This site asks a nanobody to cover a helical surface of mixed chemistry, where a tryptophan and small aliphatic side chains lie among hydroxyls, glutamates and arginines. Burying the nonpolar parts means also finding partners or water for the polar ones. The target is an ANTAR domain-containing protein, possibly a single domain of it.

Target sequence: MMEQDYENWATTVAYSIVMHEGLDLALAAQNLDRCKTRNNRERLMEAIRTSLLEARSRNHMAAAQRL

Starting nanobody: QVQLVESGGGSVQAGGSLRLSCAASGNTFAIAVVGWFRQAPGKEREGVAALRVSDGSTYYADSVKGRFTVSLDNAKNTVYLQMNSLKPEDTALYYCAAVDYIGSRSLLDPDNYRYWGQGTQVTVSA

This is the structural model for those sequences.
């Protein structure tokens, strides 16, 4: 079912963003590293932004070229 | 989660062609980008080509543009790297990689990728 697949997708992506980009940002901030903190904040924002844009594209699942 | 298996490597003379395959299995449903990387002895791993699954967009390193083509067979969950006009400097261990989100501007940056294959060797003789 597409709704269950979408929810599974969202959970998978959210977990990945938190565990990789969120952790990197938290560690940089904990270390008081201003350059890494800025960079990792931008990486986190990009991960969220691109995932929100991908959510629109997934509504065309019949045409999706899923790997 | 996601398993990637490369195949198609081998030895070839300069000017020849090879096609690498990357078969994906497991929870492939969420994959956003598949990339090809290579590492020659004594060098750092570098991005070669990438494909964004949602729209089929492709990206190439300058050193391979016009010679390499990345493509997707969605029915087989397989990504290919067609390598033409091979040169000795293309000799490397080639890796397939995937990720379920985009966390940087460059899809050729290996730090973007979370799932990695074991690699397949490509050797190009002069």
């Amino acid at each position: 079912m597409m709704e269950q697949d979408y929810e599974n997708w969202a959970t998978t992506v959210a977990y990945s963003i938190v565990m990789h980009e969120g952790l990197d940002l938290a560690l940089a901030a904990q270390n008081l590293d201003r350059c890494k903190t800025r960079n990792n904040r931008e990486r986190l924002m990009e991960a969220i932004r691109t995932s929100l844009l991908e959510a629109r594209s997934r509504n065309h699942m019949a045409a999706a070229q899923r790997l | 989660q996601v398993q990637l298996v490369e195949s198609g490597g081998g030895s070839v003379q300069a000017g020849g062609s090879l096609r690498l395959s990357c078969a994906a299995s497991g929870n492939t449903f969420a994959i956003a980008v598949v990339g090809w990387f290579r590492q020659a002895p004594g060098k750092e791993r570098e991005g070669v080509a990438a494909l964004r699954v949602s729209d089929g967009s492709t990206y190439y390193a300058d050193s391979v543009k016009g010679r390499f083509t990345v493509s997707l067979d969605n029915a087989k969950n397989t990504v290919y790297l067609q390598m033409n006009s091979l040169k000795p400097e293309d000799t490397a261990l080639y890796y397939c990689a995937a990720v379920d989100y985009i966390g940087s501007r460059s899809l050729l940056d290996p730090d973007n990728y979370r799932y990695w294959g074991q690699g397949t060797q490509v050797t190009v003789s002069a």

All structures and binding outcomes here come from computation, with no experimental measurement behind them. Numbering runs sequentially along each chain rather than following an antibody scheme, and every replacement is in the binder.

At the start, the binder's CDR1 lies near target Trp9 and Thr12, and CDR2 meets target Glu54. CDR3 spans target Ser16, Glu21 and Thr50.

## Variant 1: V53S and Y101H

V53S in CDR2 with Y101H in CDR3 ranks worse than the starting design. Binder Val53 only grazes target Leu67, whereas Tyr101 packs against target Ser16, Ile17, Glu21 and Ala47 and hydrogen-bonds to Glu21. The shorter histidine may be unable to do both jobs, but the variant has no reliable pose and the replacements cannot be separated.

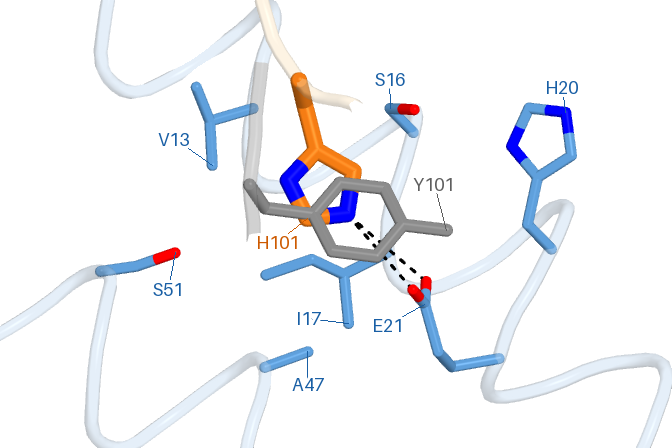
Y101H near target Ser16, Ile17 and Glu21, with the old side chain gray, the new one orange and target residues blue. In every panel, a dashed line is a polar contact in that particular model; a bond that most other predictions lack is treated as absent in the text.

## Variant 2: Y101D

Y101D alone ranks far worse. The model cannot place this variant confidently. Aspartate removes the aromatic surface and would bring negative charge toward target Glu21, either of which could explain the loss.

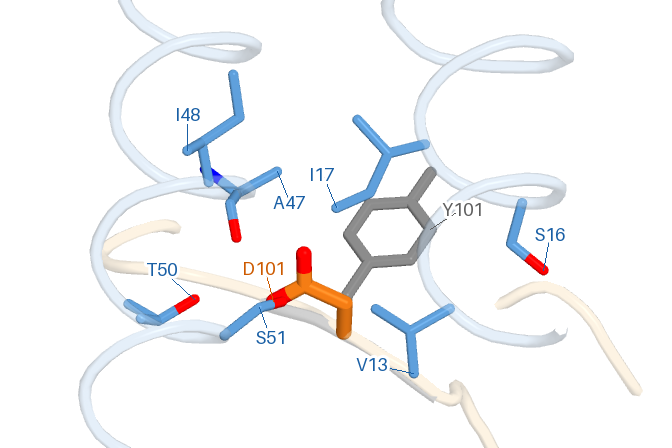
Y101D laid onto the earlier design's pose, near target Ser16, Ile17 and Ala47.

## Variant 3: D100N

D100N in CDR3 ranks better and becomes the running best. Asparagine keeps the aspartate's hydrogen bond to target Ser16 and also packs against that serine. A neutral amide probably costs less to bury than a carboxylate.

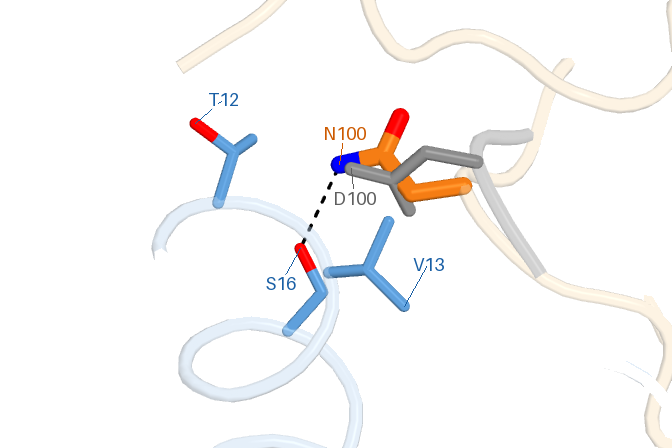
D100N beside target Thr12, Val13 and Ser16.

## Variant 4: R114A

With R114A in CDR3, the design ranks worse. The arginine packs on target His20 and forms a salt bridge with Glu21, while alanine merely brushes His20. Binder Ile102 also loses its packing on target Thr50. These losses apparently outweigh any relief from removing a positive charge near target Arg43.

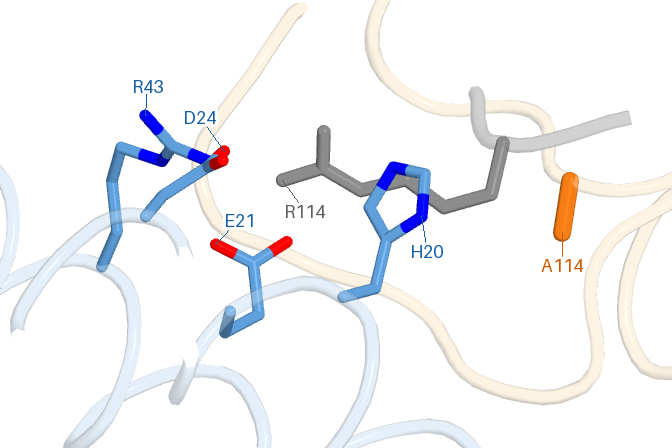
R114A near target His20, Glu21, Asp24 and Arg43.

## Variant 5: N100F and Y101F

Together, N100F and Y101F rank far worse. No dependable pose emerges, but phenylalanine can supply neither side-chain hydrogen bond, to target Ser16 or to Glu21. Added bulk at binder position 100 may also contribute.

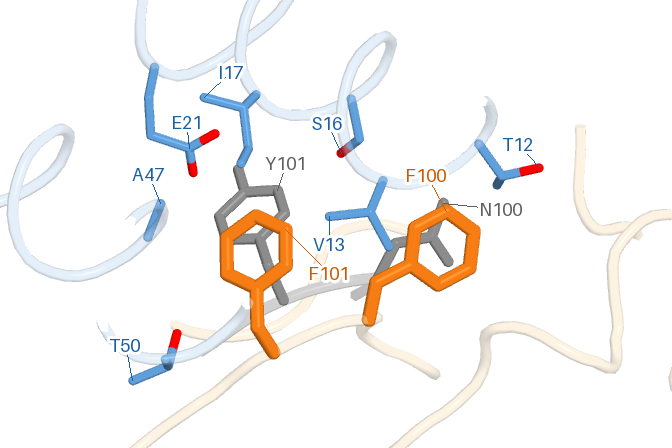
N100F and Y101F near target Val13, Ser16, Ile17 and Glu21.

## Variant 6: R105I and L107F

The CDR3 pair R105I and L107F ranks better, and both are carried forward. Neither position touches the target consistently before or after, so contacts do not explain the gain. An effect on loop conformation is possible.

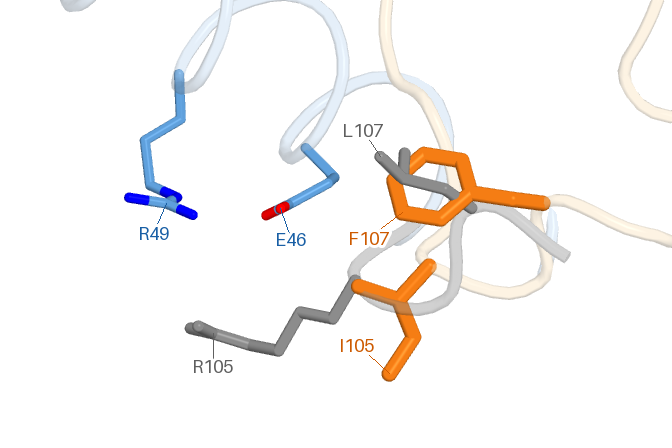
R105I and L107F with target Glu46 and Arg49.

## Variant 7: D55R, G103T and N112Y

Combining D55R, G103T and N112Y leaves the ranking about level, and the running best stands. In CDR3, threonine packs on target Glu21, Arg43 and Ala47, where glycine makes only glancing contact. Tyrosine trades the asparagine's hydrogen bond to target Arg43 for packing, and CDR2 position 55 stays out of contact. Gains and losses may cancel.

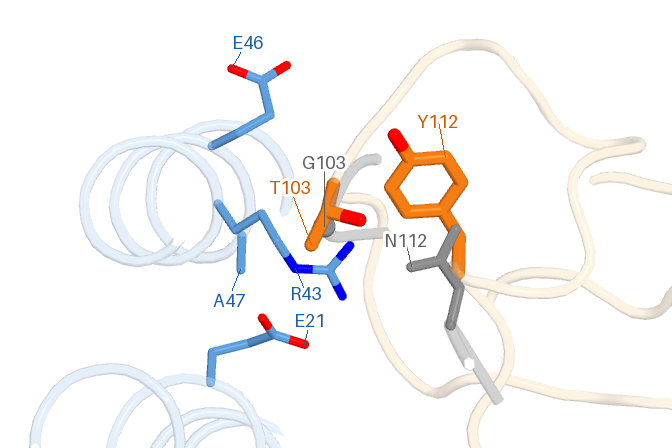
G103T and N112Y near target Glu21, Arg43, Glu46 and Ala47.

## Variant 8: F29W and A30D

F29W and A30D, both in CDR1, rank worse. Tryptophan keeps the phenylalanine's packing on target Asn8 and Trp9 and makes a backbone hydrogen bond to Arg58. However, neither new residue packs on target Thr12, as both old ones do. A carboxylate may also be poorly suited to the edge of target Trp9 and Val13.

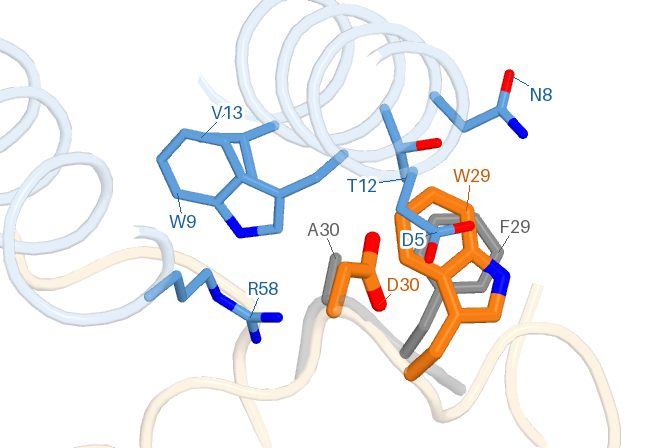
F29W and A30D near target Asn8, Trp9, Thr12 and Arg58.

## Variant 9: S54N, I102L and Y115E

The variant carrying S54N, I102L and Y115E ranks worse. Binder Asn54 gains hydrogen bonds to target Glu54 and Ser57. Leu102 makes backbone hydrogen bonds to target Ala47 and Thr50 but loses the isoleucine's packing on Thr50, and Glu115 gives up a faint contact with target Ser16. The lost packing is a plausible, though unisolated, cause.

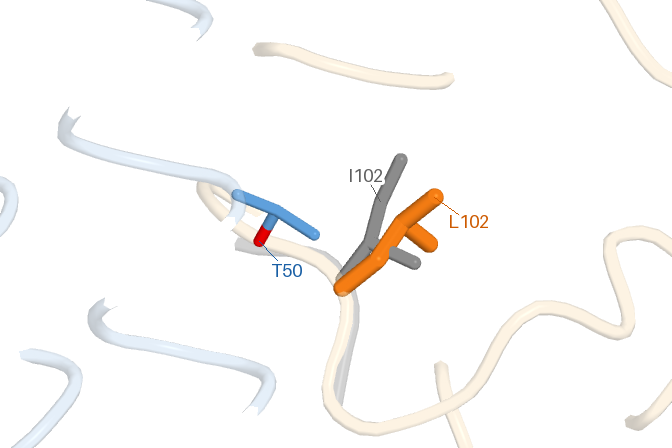
I102L beside target Thr50.

## Variant 10: N100V

N100V ranks about the same and is not kept. Valine gives up the hydrogen bond to target Ser16 and rests only lightly against Thr12, Val13 and Ser16. That bond therefore seems dispensable, which suggests that the earlier gain at this position came from removing the charge.

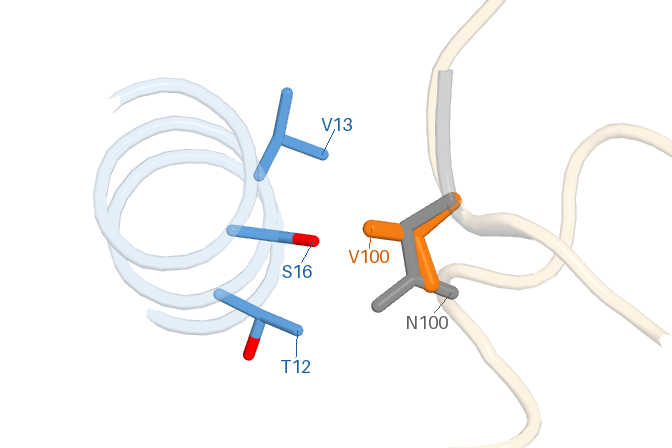
N100V beside target Thr12, Val13 and Ser16.

## Variant 11: S54R, I102K and G103N

S54R, I102K and G103N together rank far worse. Binder Arg54 and Lys102 gain salt bridges to target Glu54 and Glu46, respectively, and Asn103 hydrogen-bonds to target Glu21, while the Thr50 contacts survive. The contacts do not account for the drop, although stripping water from these polar groups could cost more than pairing them returns.

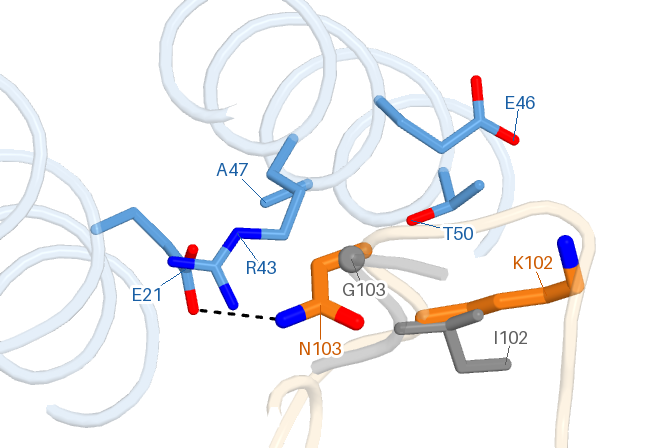
I102K and G103N near target Glu21, Glu46 and Thr50.

## Variant 12: I102V and R114A

Pairing I102V with R114A gives a design that ranks far worse. Valine retains the isoleucine's contacts with target Thr50, and alanine still packs on target His20. The evident loss is the salt bridge to target Glu21, though the smaller valine may add to the cost.

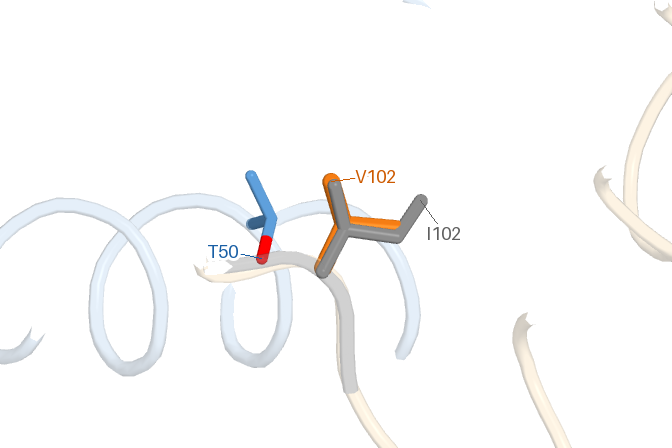
I102V beside target Thr50.

## Variant 13: I105R, N112R and Y115E

I105R, N112R and Y115E rank better, and all three enter the running best. The pose shifts, and the restored binder Arg105 takes over the salt bridge to target Glu21 from Arg114, packing on target Arg43 despite their like charges. Binder Arg112 loses the asparagine's hydrogen bond to Arg43, and neither it nor Glu115 makes a lasting contact.

Target Glu54 now receives a salt bridge from binder Arg52, a hydrogen bond from Ser54 and packing from Ile102, whose backbone bond to target Thr50 is lost. The gain may reflect this reseating as a whole.

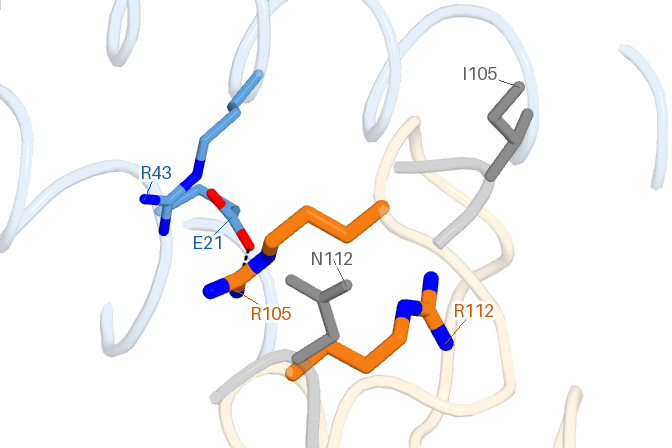
I105R and N112R with target Glu21 and Arg43.

## Variant 14: Y101R and R114F

With Y101R and R114F, the design ranks far worse. Binder Arg101 forms a salt bridge with target Glu21 and a hydrogen bond with Ser16, but of the tyrosine's broad packing only Ile17 remains. Phe114 packs on target His20 without the arginine's hydrogen bond. Charge pairing does not appear to compensate for these losses.

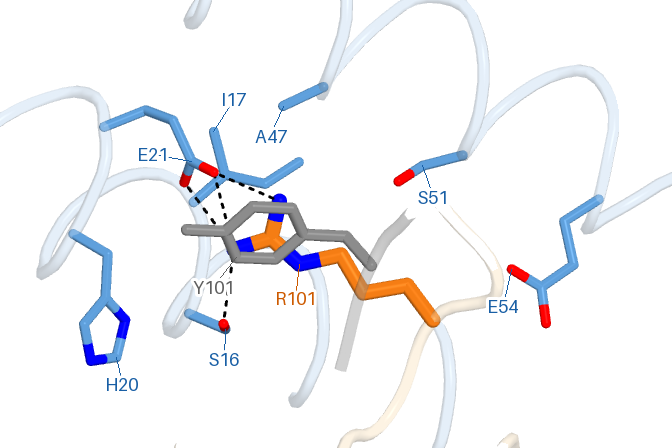
Y101R near target Ser16, Ile17 and Glu21.

## Variant 15: I102H

I102H on its own ranks far worse. Histidine packs on target Thr50 but no longer on Glu54, and the pose shifts. Binder Arg52 loses its salt bridge to Glu54, while Arg114 gains bridges to target Glu21 and Asp24. A flat, polar ring seems to fit here less well than a branched aliphatic side chain.

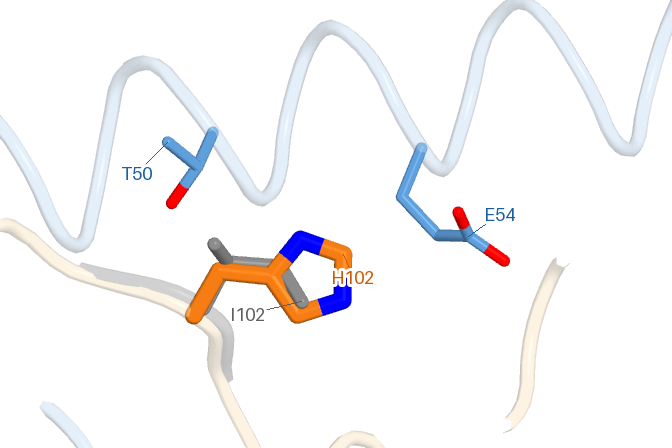
I102H beside target Thr50 and Glu54.

## Variant 16: S54K, R105W and R114H

The combination of S54K, R105W and R114H ranks worse. Lysine replaces the serine's hydrogen bond to target Glu54 with a salt bridge, but in the shifted pose binder Arg52 and Ile102 both lose hold of that glutamate. Trp105 forfeits the bridge to target Glu21, and His114 keeps only packing on target His20. Any of these losses could contribute.

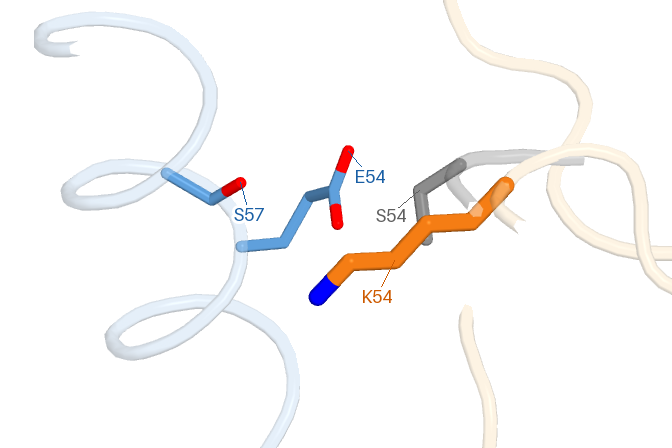
S54K beside target Glu54 and Ser57.

## Variant 17: F29Y, G103M and R114Y

F29Y, G103M and R114Y also rank worse. Tyr29 packs on target Asn8 and Trp9, losing the phenylalanine's contacts with Asp5 and Arg58. Met103 exchanges the glycine's backbone bond to target Thr50 for packing on Glu21 and Arg43, to which Tyr114 hydrogen-bonds. The pose moves and binder Arg52, Ser54 and Ile102 all release target Glu54, which may outweigh the additions.

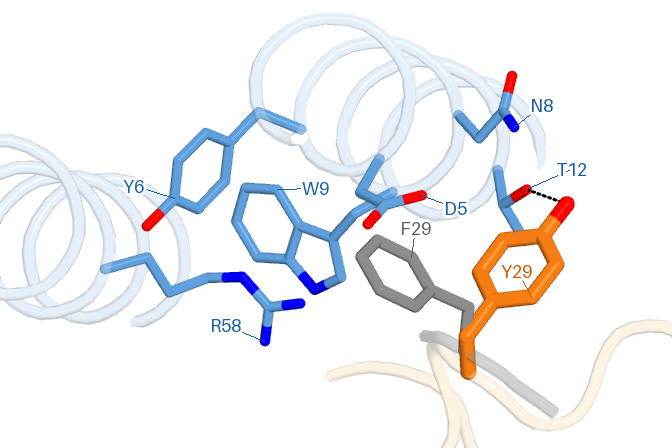
F29Y near target Asp5, Asn8, Trp9 and Arg58.

## Variant 18: N100Y, I102V and R114A

N100Y, I102V and R114A leave the ranking essentially unchanged and are not retained. Tyrosine swaps the hydrogen bond to target Ser16 for packing on Thr12 and Ser16, valine still covers target Thr50 and Glu54, and alanine scarcely reaches target His20. The latter two replacements were costly earlier. They may be tolerated now because binder Arg105 has taken over target Glu21, or because Tyr100 and new CDR1 contacts compensate.

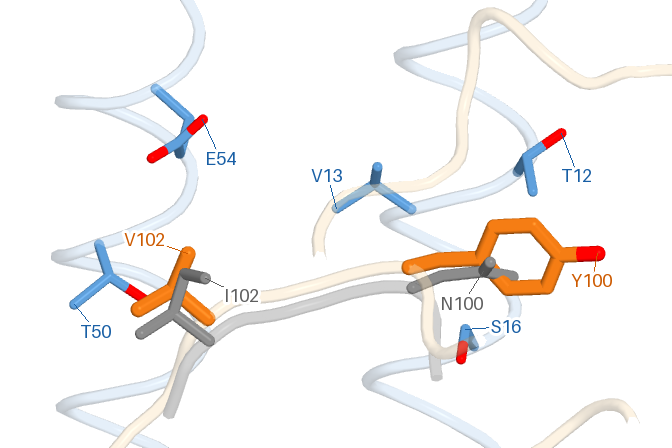
N100Y and I102V near target Thr12, Ser16, Thr50 and Glu54.

## Variant 19: I102S

The single replacement I102S ranks worse. Serine still packs on target Thr50 but not on Glu54, and binder Arg52 again loses its salt bridge. As with histidine, this suggests that aliphatic packing at position 102 helps hold the neighboring ion pair in place.

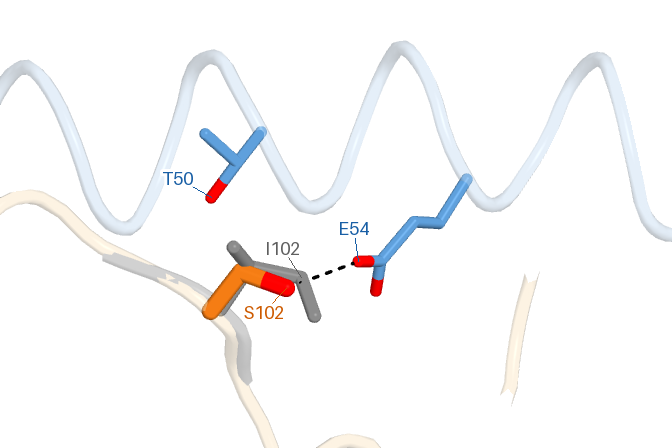
I102S beside target Thr50 and Glu54.

## What this target wants

The best design overall is variant 13, which ranks far better than the start and has a confidently predicted interface. It carries D100N, L107F, N112R and Y115E, with position 105 back to its original arginine.

Final sequence: QVQLVESGGGSVQAGGSLRLSCAASGNTFAIAVVGWFRQAPGKEREGVAALRVSDGSTYYADSVKGRFTVSLDNAKNTVYLQMNSLKPEDTALYYCAAVNYIGSRSFLDPDRYREWGQGTQVTVSA

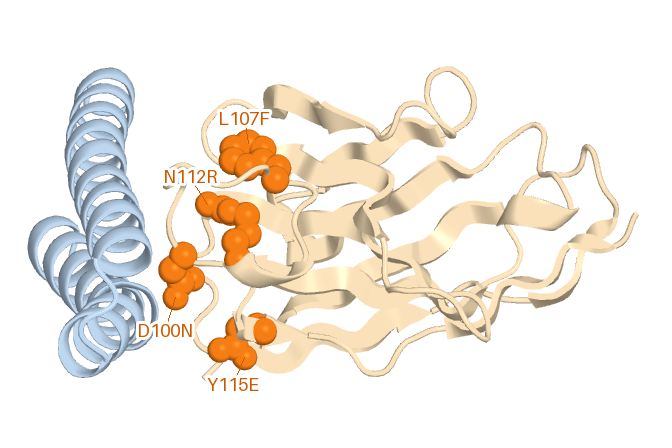
The final complex, with the target pale blue, the binder pale orange and side chains that differ from the start as orange spheres.

The predictions favor an interface centered on CDR3. Binder position 101 suits tyrosine, whose ring packs across target Ser16, Ile17 and Ala47 while its hydroxyl reaches Glu21. Position 102 prefers a beta-branched aliphatic residue against target Thr50 and Glu54, with isoleucine the safest choice. Position 100 does best uncharged, with asparagine and valine ranking alike. An arginine paired with target Glu21, from position 114 or 105 depending on the pose, also appears useful.

On the flanks, the models favor keeping binder Arg52 and Ser54 on target Glu54, and Phe29 and Ala30 against target Trp9 and Thr12, although the evidence there is less direct. They disfavor aspartate at 100 or 101, polar side chains at 102, and shifts that release target Glu54. Extra salt bridges and hydrogen bonds repeatedly fail to improve predicted binding, so each must be weighed against the packing it displaces.